Editing a minibinder against dihydrofolate reductase

The target was a dihydrofolate reductase from Burkholderiales, and the binder was an 85-residue helical miniprotein.

Target sequence: MPMSSRPIKLIVAYDNDYGIGKDNAMPWHLPSDLAFFKKTTMACPIIMGRKTYETIGRPLPGRLNIVVSYQTDLKIEGVSVVNSLPQAIELANTQDAPSIFVIGGAQIFKQALELAQTVYATEIHANFDTDTHFPVLNPESWQEASREPHSENGLDFDFVRYEHY

Starting design: MSLEEKLVKRLKKIAEEYESSSSSSSSSSSSDESKIELAKKFKKVVDKEAENVDKLIEDAGRKKRILSSLKSILNNFTFFFIIFN

Predicted structure:
Amino acid sequence: MPMSSRPIKLIVAYDNDYGIGKDNAMPWHLPSDLAFFKKTTMACPIIMGRKTYETIGRPLPGRLNIVVSYQTDLKIEGVSVVNSLPQAIELANTQDAPSIFVIGGAQIFKQALELAQTVYATEIHANFDTDTHFPVLNPESWQEASREPHSENGLDFDFVRYEHY
Amino acid sequence: MSLEEKLVKRLKKIAEEYESSSSSSSSSSSSDESKIELAKKFKKVVDKEAENVDKLIEDAGRKKRILSSLKSILNNFTFFFIIFN
């Protein structure tokens, strides 16, 4: 039986300059964004790069955790390790879930953006010191479908959904 | 015990108290809202200590290391508290 192709979605938080992090931490503190991330990805396969997994430190509950790494013999308990984004998507498509989520980092986002239908973006209206960035979404290819403004911990931010044309 | 070690120990104790208080809840989505409010409360505690460090520590290198440590404690607590609970 051919597997149905599940929609590939990205979920990310970035600042005014599309910055997503520095070394080993997000520079902002937004508990509501973490809660949104958990709720949005729950029960769906999640795909991440090795460095993103190392930052998280353990498998996220309730979701098939897939780590992309070019180390051919890497094994992580509770995690499915694959060698490429296409392999990760193939594995994710074996799951009975409505969507596949790509959760970072920058290199995996760049690759996945070529394939994705949806981006859930938390847009933080500030500038932080960051060393990694999310690719600028081309407005000819991506349409803002919804925007929900919030404020927390002295930061203004929006939960935004972008859809591929 | 250095100021750094006293601050770290105090903040970890407060974090444990918040985790203990939260773990007695059985609700899932209203529990997330409760956890968000506790995480915001913990941030206020951490911010107060960061303000004290900024005022009391003159050495720029030491100040930067302590402030970075406080930020790490806050982020680790919030991530663990929201994501894994």

The binder sat on its second and third helices. Helix 2 lay across the target's Pro31 and Ala35, reaching Lys38, Glu152 and Asn153. Helix 3 ran past the target's His29 and ended in greasy side chains against Leu34, Phe37, Ile56 and the loop from Arg58 to Pro61.

Every structure and binding effect here was a computer model's prediction, never a measurement. Each candidate was made from the best design so far, called the parent. Edited residues are always the binder's.

1. F80E replaced a phenylalanine lying against the target's Arg58. Relative to the parent, this candidate was predicted to bind better, and the edit was kept. Glu80 formed a salt bridge with Arg58, whose positive charge probably favored an acid over a ring.

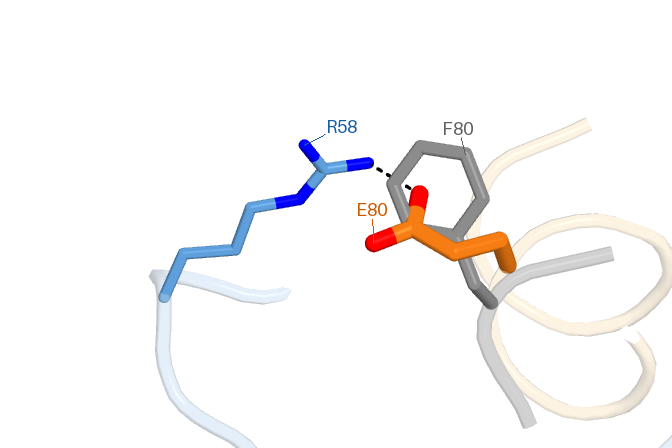
F80E beside the target's Arg58, with the old side chain gray, the new one orange and target residues blue. Here and below, any dashes link polar atoms that lie close in one sampled model; the text follows the consensus of the predictions, so the two can differ.

2. L74F changed a leucine touching the target's His29, while E80F removed the acid paired with its Arg58. Predicted binding suffered badly, and the parent stayed. The model could not place this binder confidently, leaving no contacts to explain the loss.

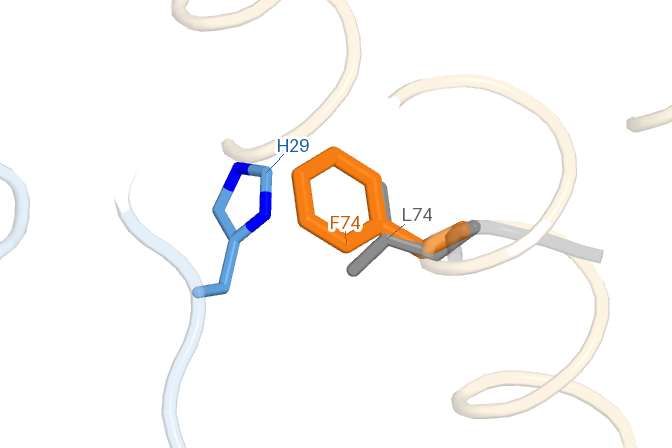
L74F with the target's His29.

3. E80D shortened the acid bridging to the target's Arg58. The variant was expected to associate about as readily as the parent, which remained. Asp80 only grazed Arg58, suggesting that nearby negative charge mattered more than a close salt bridge.

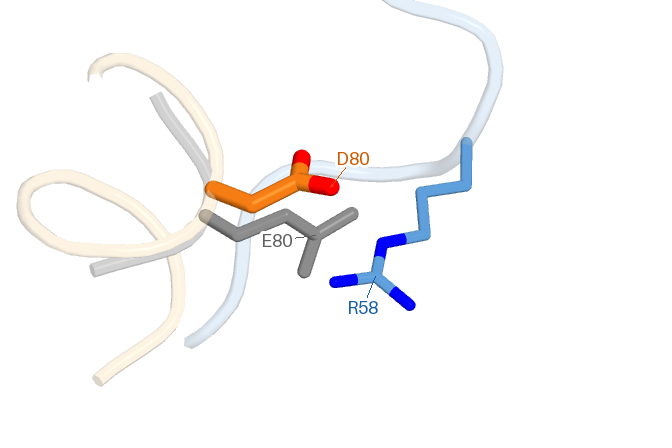
E80D with the target's Arg58.

4. L74F alone enlarged the leucine resting on the target's His29. The modelled verdict was much weaker binding, so it was dropped. Phe74 packed on the target's Pro31 instead, and the binder's Lys43 and Thr78 lost His29, including Thr78's hydrogen bond. Despite new contacts from the binder's Lys71 and Asn75, the ring apparently disrupted a snug arrangement.

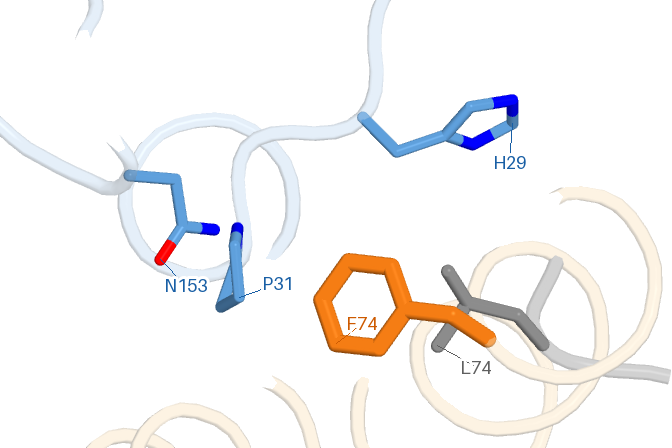
L74F with the target's His29, Pro31 and Asn153.

5. A39L, L74W and F84Y enlarged residues touching, respectively, the target's Pro31, His29 and Arg58 loop. Compared with the parent, the candidate showed a large predicted loss of affinity and was discarded. Leu39 and Trp74 both pressed on Pro31, while Tyr84 hydrogen-bonded to Arg58's backbone but lost Leu60. Crowding was plausible, though no single edit could be blamed.

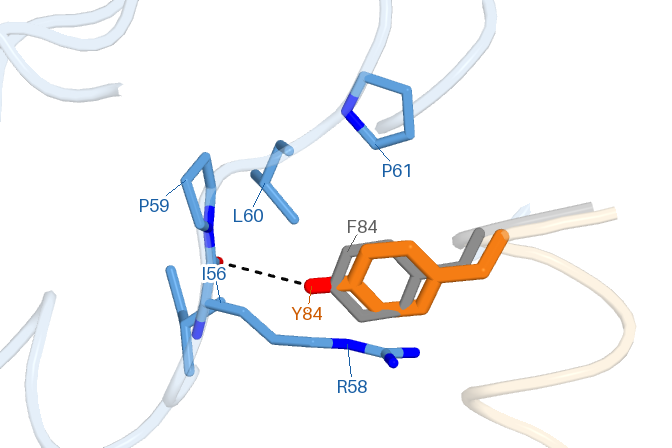
F84Y with the target's Ile56 and Arg58 through Pro61.

6. A39W, K43N and F84D altered contacts with the target's Pro31, its His29 and Asn153, and its Arg58 loop, respectively. This candidate was predicted to bind far worse than the parent and was rejected. No reliable pose emerged, so bulk at 39 and charge at 84 were only suspects.

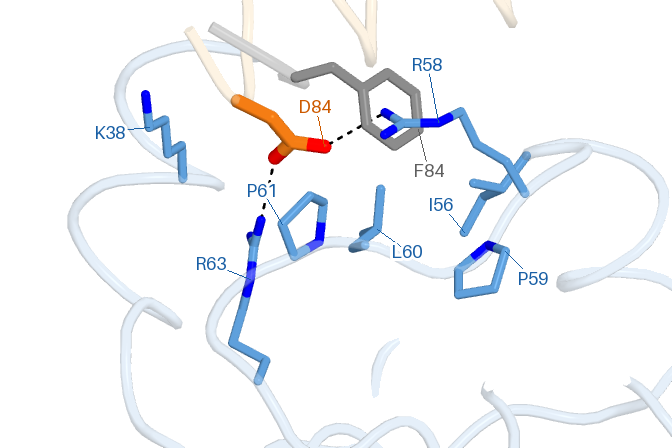
F84D with nearby target residues, including Arg58, Leu60 and Pro61.

7. K12E reversed a charge on helix 1, where the lysine had no lasting target contact. Computed binding was essentially unaffected, and the parent stood. Glu12 was likewise out of reach.

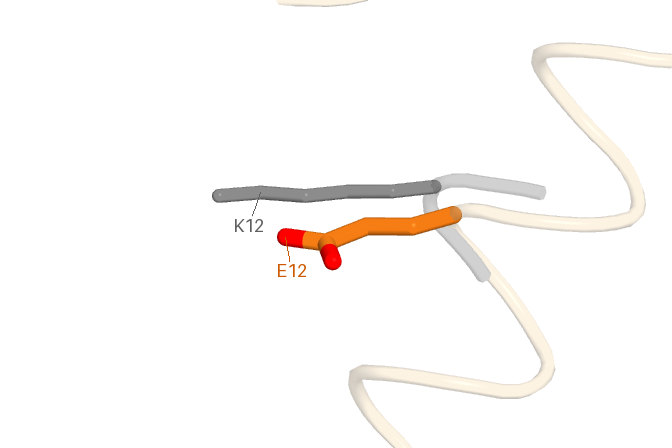
K12E, with no target residue close enough to draw.

8. K40E, E80D and N85D put acids in place of residues that lay against the target's Glu152, bridged to its Arg58 and brushed its Lys38. The variant was expected to associate far less readily and was set aside. Asp85 gained a salt bridge to Lys38 and Asp80 loosened from Arg58. Glu40 hydrogen-bonded to the target's Asn153 but sat near Glu152, making repulsion a likely contributor.

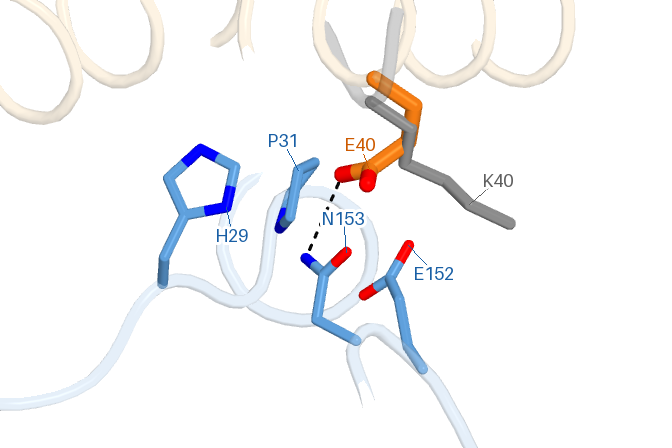
K40E with the target's His29, Pro31, Glu152 and Asn153.

9. S23E changed a noncontacting serine, K43G removed a side chain lying on the target's His29 and Asn153, and F79M replaced a ring on its Leu34 and Ile56. The predicted upshot was about equal binding, so the parent stayed. Gly43 scarcely reached His29, and Met79 kept only Leu34. New packing between the binder's Thr78 and Leu34 may have compensated.

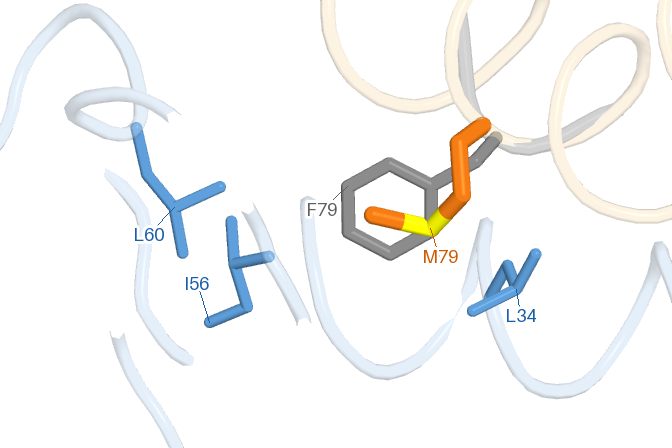
F79M with the target's Leu34, Ile56 and Leu60.

10. S22L and S68H changed serines without steady target contacts, and K40N replaced the lysine against the target's Glu152. The candidate showed a predicted gain in affinity and became the parent. Asn40 hydrogen-bonded to the target's Glu152 and Asn153 and packed on Pro31. Leu22 and His68 made no steady contact, so this polar fit was the likeliest cause, though it was never tested alone.

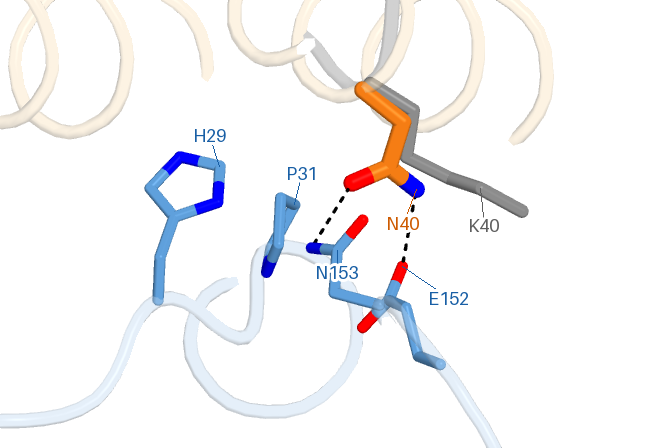
K40N with the target's His29, Pro31, Glu152 and Asn153.

11. K43Q replaced the lysine on the target's His29 and Asn153, and E80D shortened the partner of its Arg58. Relative to the parent, predicted binding was weaker, and neither edit was kept. Gln43 hydrogen-bonded to both neighbors and Asp80 held the salt bridge, but the binder's Asn40 and Ile82 lost the target's Pro31. That packing may have outweighed the new bonds.

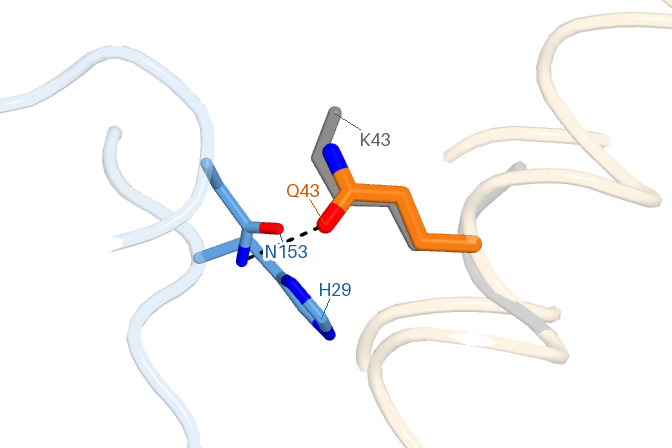
K43Q with the target's His29 and Asn153.

12. K43S and E80M changed the same contacts with the target's His29, Asn153 and Arg58. Modelled binding suffered, and the parent remained. Ser43 hardly met His29, and Met80 hardly met Arg58. Since glycine at 43 had been tolerated in another combination, losing the acid seemed the likelier cost.

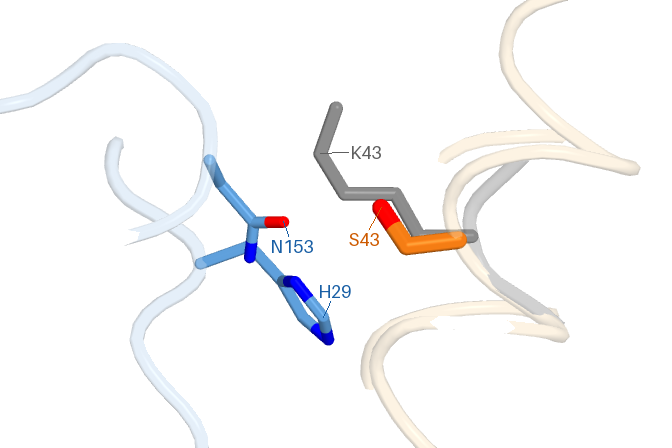
K43S with the target's His29 and Asn153.

13. K35Q removed a positive charge near the target's Lys38, N40I replaced the hydrogen-bond partner of its Glu152 and Asn153, and F84L shrank the ring on its Arg58 loop. The variant was predicted to associate far less readily and was dropped. Gln35 made no steady contact, Ile40 packed without hydrogen bonds, and Leu84 lost Leu60 and Pro61. Those losses probably overwhelmed any relief from repulsion.

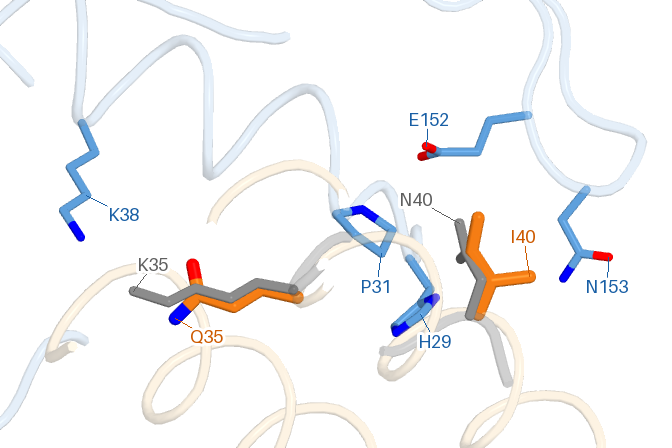
N40I and K35Q with the target's His29, Pro31, Lys38, Glu152 and Asn153.

14. K71Y replaced a lysine that just brushed the target's Pro27. Binding came out about the same in the model, leaving the parent in place. Tyr71 found no steady partner, suggesting this edge contributed little.

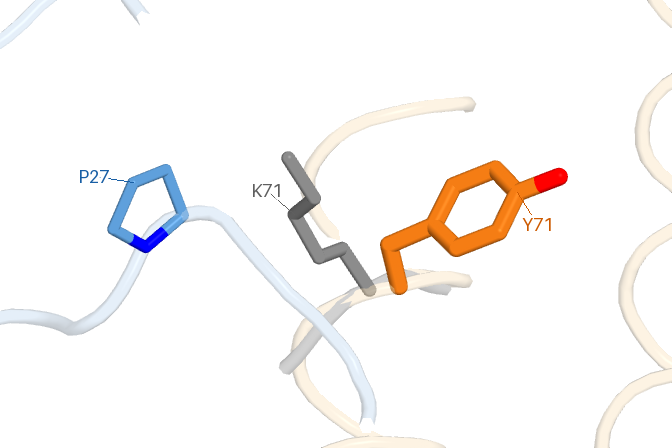
K71Y with the target's Pro27.

15. N76K changed a noncontacting residue, and I83L reshaped one packed on the target's Leu34 and Phe37. Against the parent, the candidate gained predicted affinity, and both edits were carried forward. Leu83 also reached the target's Leu60, and the binder's Phe79 picked up Met26. Lys76 made no steady contact, so better hydrophobic fit was the likely, though unisolated, explanation.

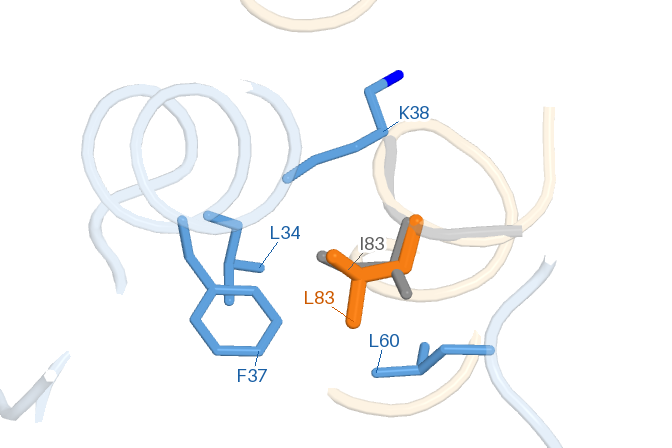
I83L with the target's Leu34, Phe37, Lys38 and Leu60.

16. L7F enlarged a helix 1 leucine with no steady target contact. The candidate was predicted to bind worse than the parent and was rejected. Phe7 made no contact either, yet the binder's Ile82 lost the target's Pro31, and Phe84 traded Pro61 for Ile56. The ring may have shifted the helices indirectly.

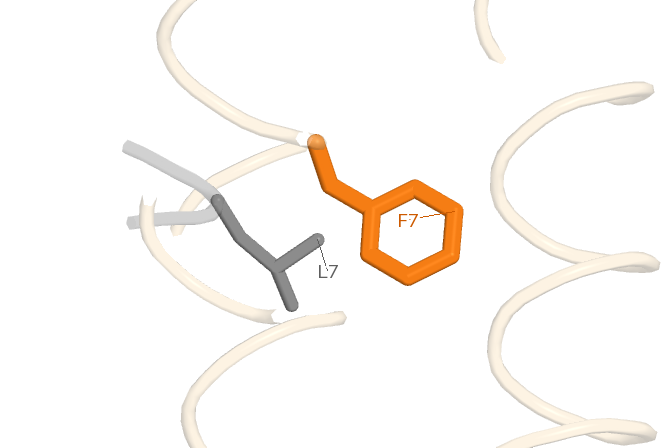
L7F, with no target residue close enough to draw.

17. L67K and S72K changed noncontacting residues, while K71Y replaced a lysine skimming the target's Met26 and Pro27. Predicted binding was about unchanged, and the parent stood. None of the new side chains engaged the target steadily.

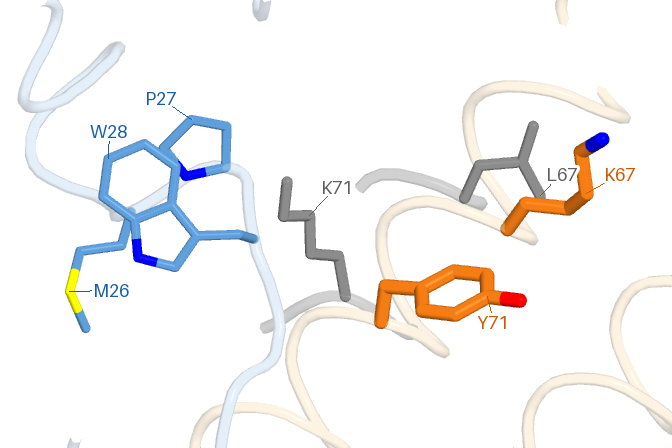
K71Y and L67K with the target's Met26, Pro27 and Trp28.

18. V53A trimmed a noncontacting valine, and F79I replaced the ring spanning the target's Met26, Leu34, Thr55 and Ile56. The variant was expected to associate about as readily as the parent, which was retained. Ile79 kept only Thr55, but the binder's Phe84 reached Ile56 and Asn40 hydrogen-bonded to the target's His29, perhaps compensating.

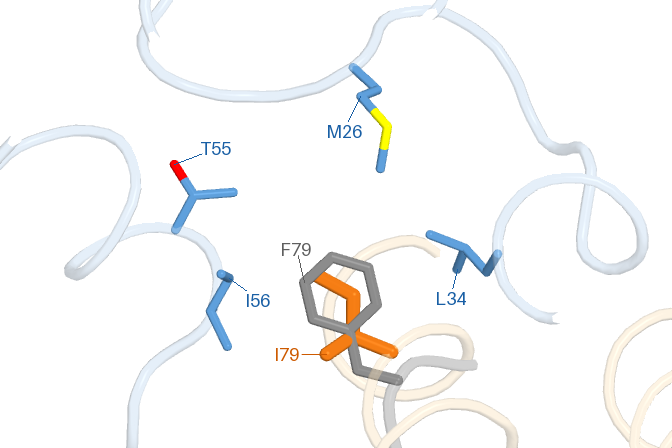
F79I with the target's Met26, Leu34, Thr55 and Ile56.

The best design overall was candidate 15, carrying S22L, K40N, S68H, N76K, F80E and I83L. It had a confidently modelled interface and was predicted to bind far better than the start.

Final design: MSLEEKLVKRLKKIAEEYESSLSSSSSSSSSDESKIELANKFKKVVDKEAENVDKLIEDAGRKKRILHSLKSILNKFTFEFILFN

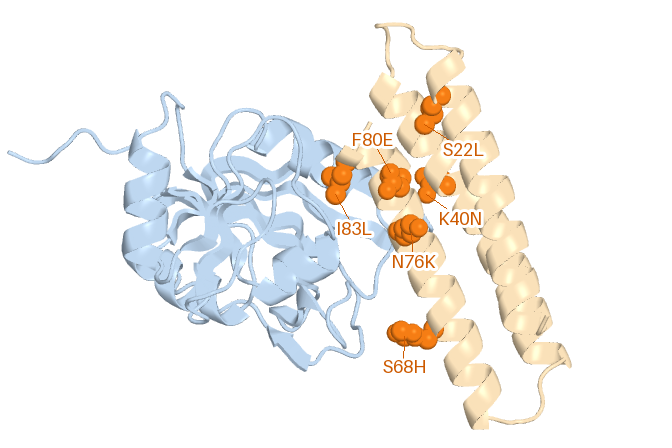
The final complex, with the target pale blue, the binder pale orange and changed side chains as orange spheres.

For this target, the predictions favored a hydrophobic core with well-matched polar edges. The binder's Ile36, Ala39 and Ile82 covered the region around the target's Pro31, while Leu83 and Phe84 filled the surface from Leu34 and Phe37 to Leu60 and Pro61. At the edges, they favored an acid at binder position 80 facing Arg58, asparagine at 40 facing Glu152 and Asn153, and the binder's Leu74 and Thr78 against His29. Binder positions 71 and 79 were more forgiving.

The clearest thing to avoid was an aromatic ring at 74. Bulk at 39, an acid or isoleucine at 40, and replacements for Phe84 also accompanied large predicted losses, though only alongside other edits. Even away from the interface, a larger side chain at 7 weakened predicted binding.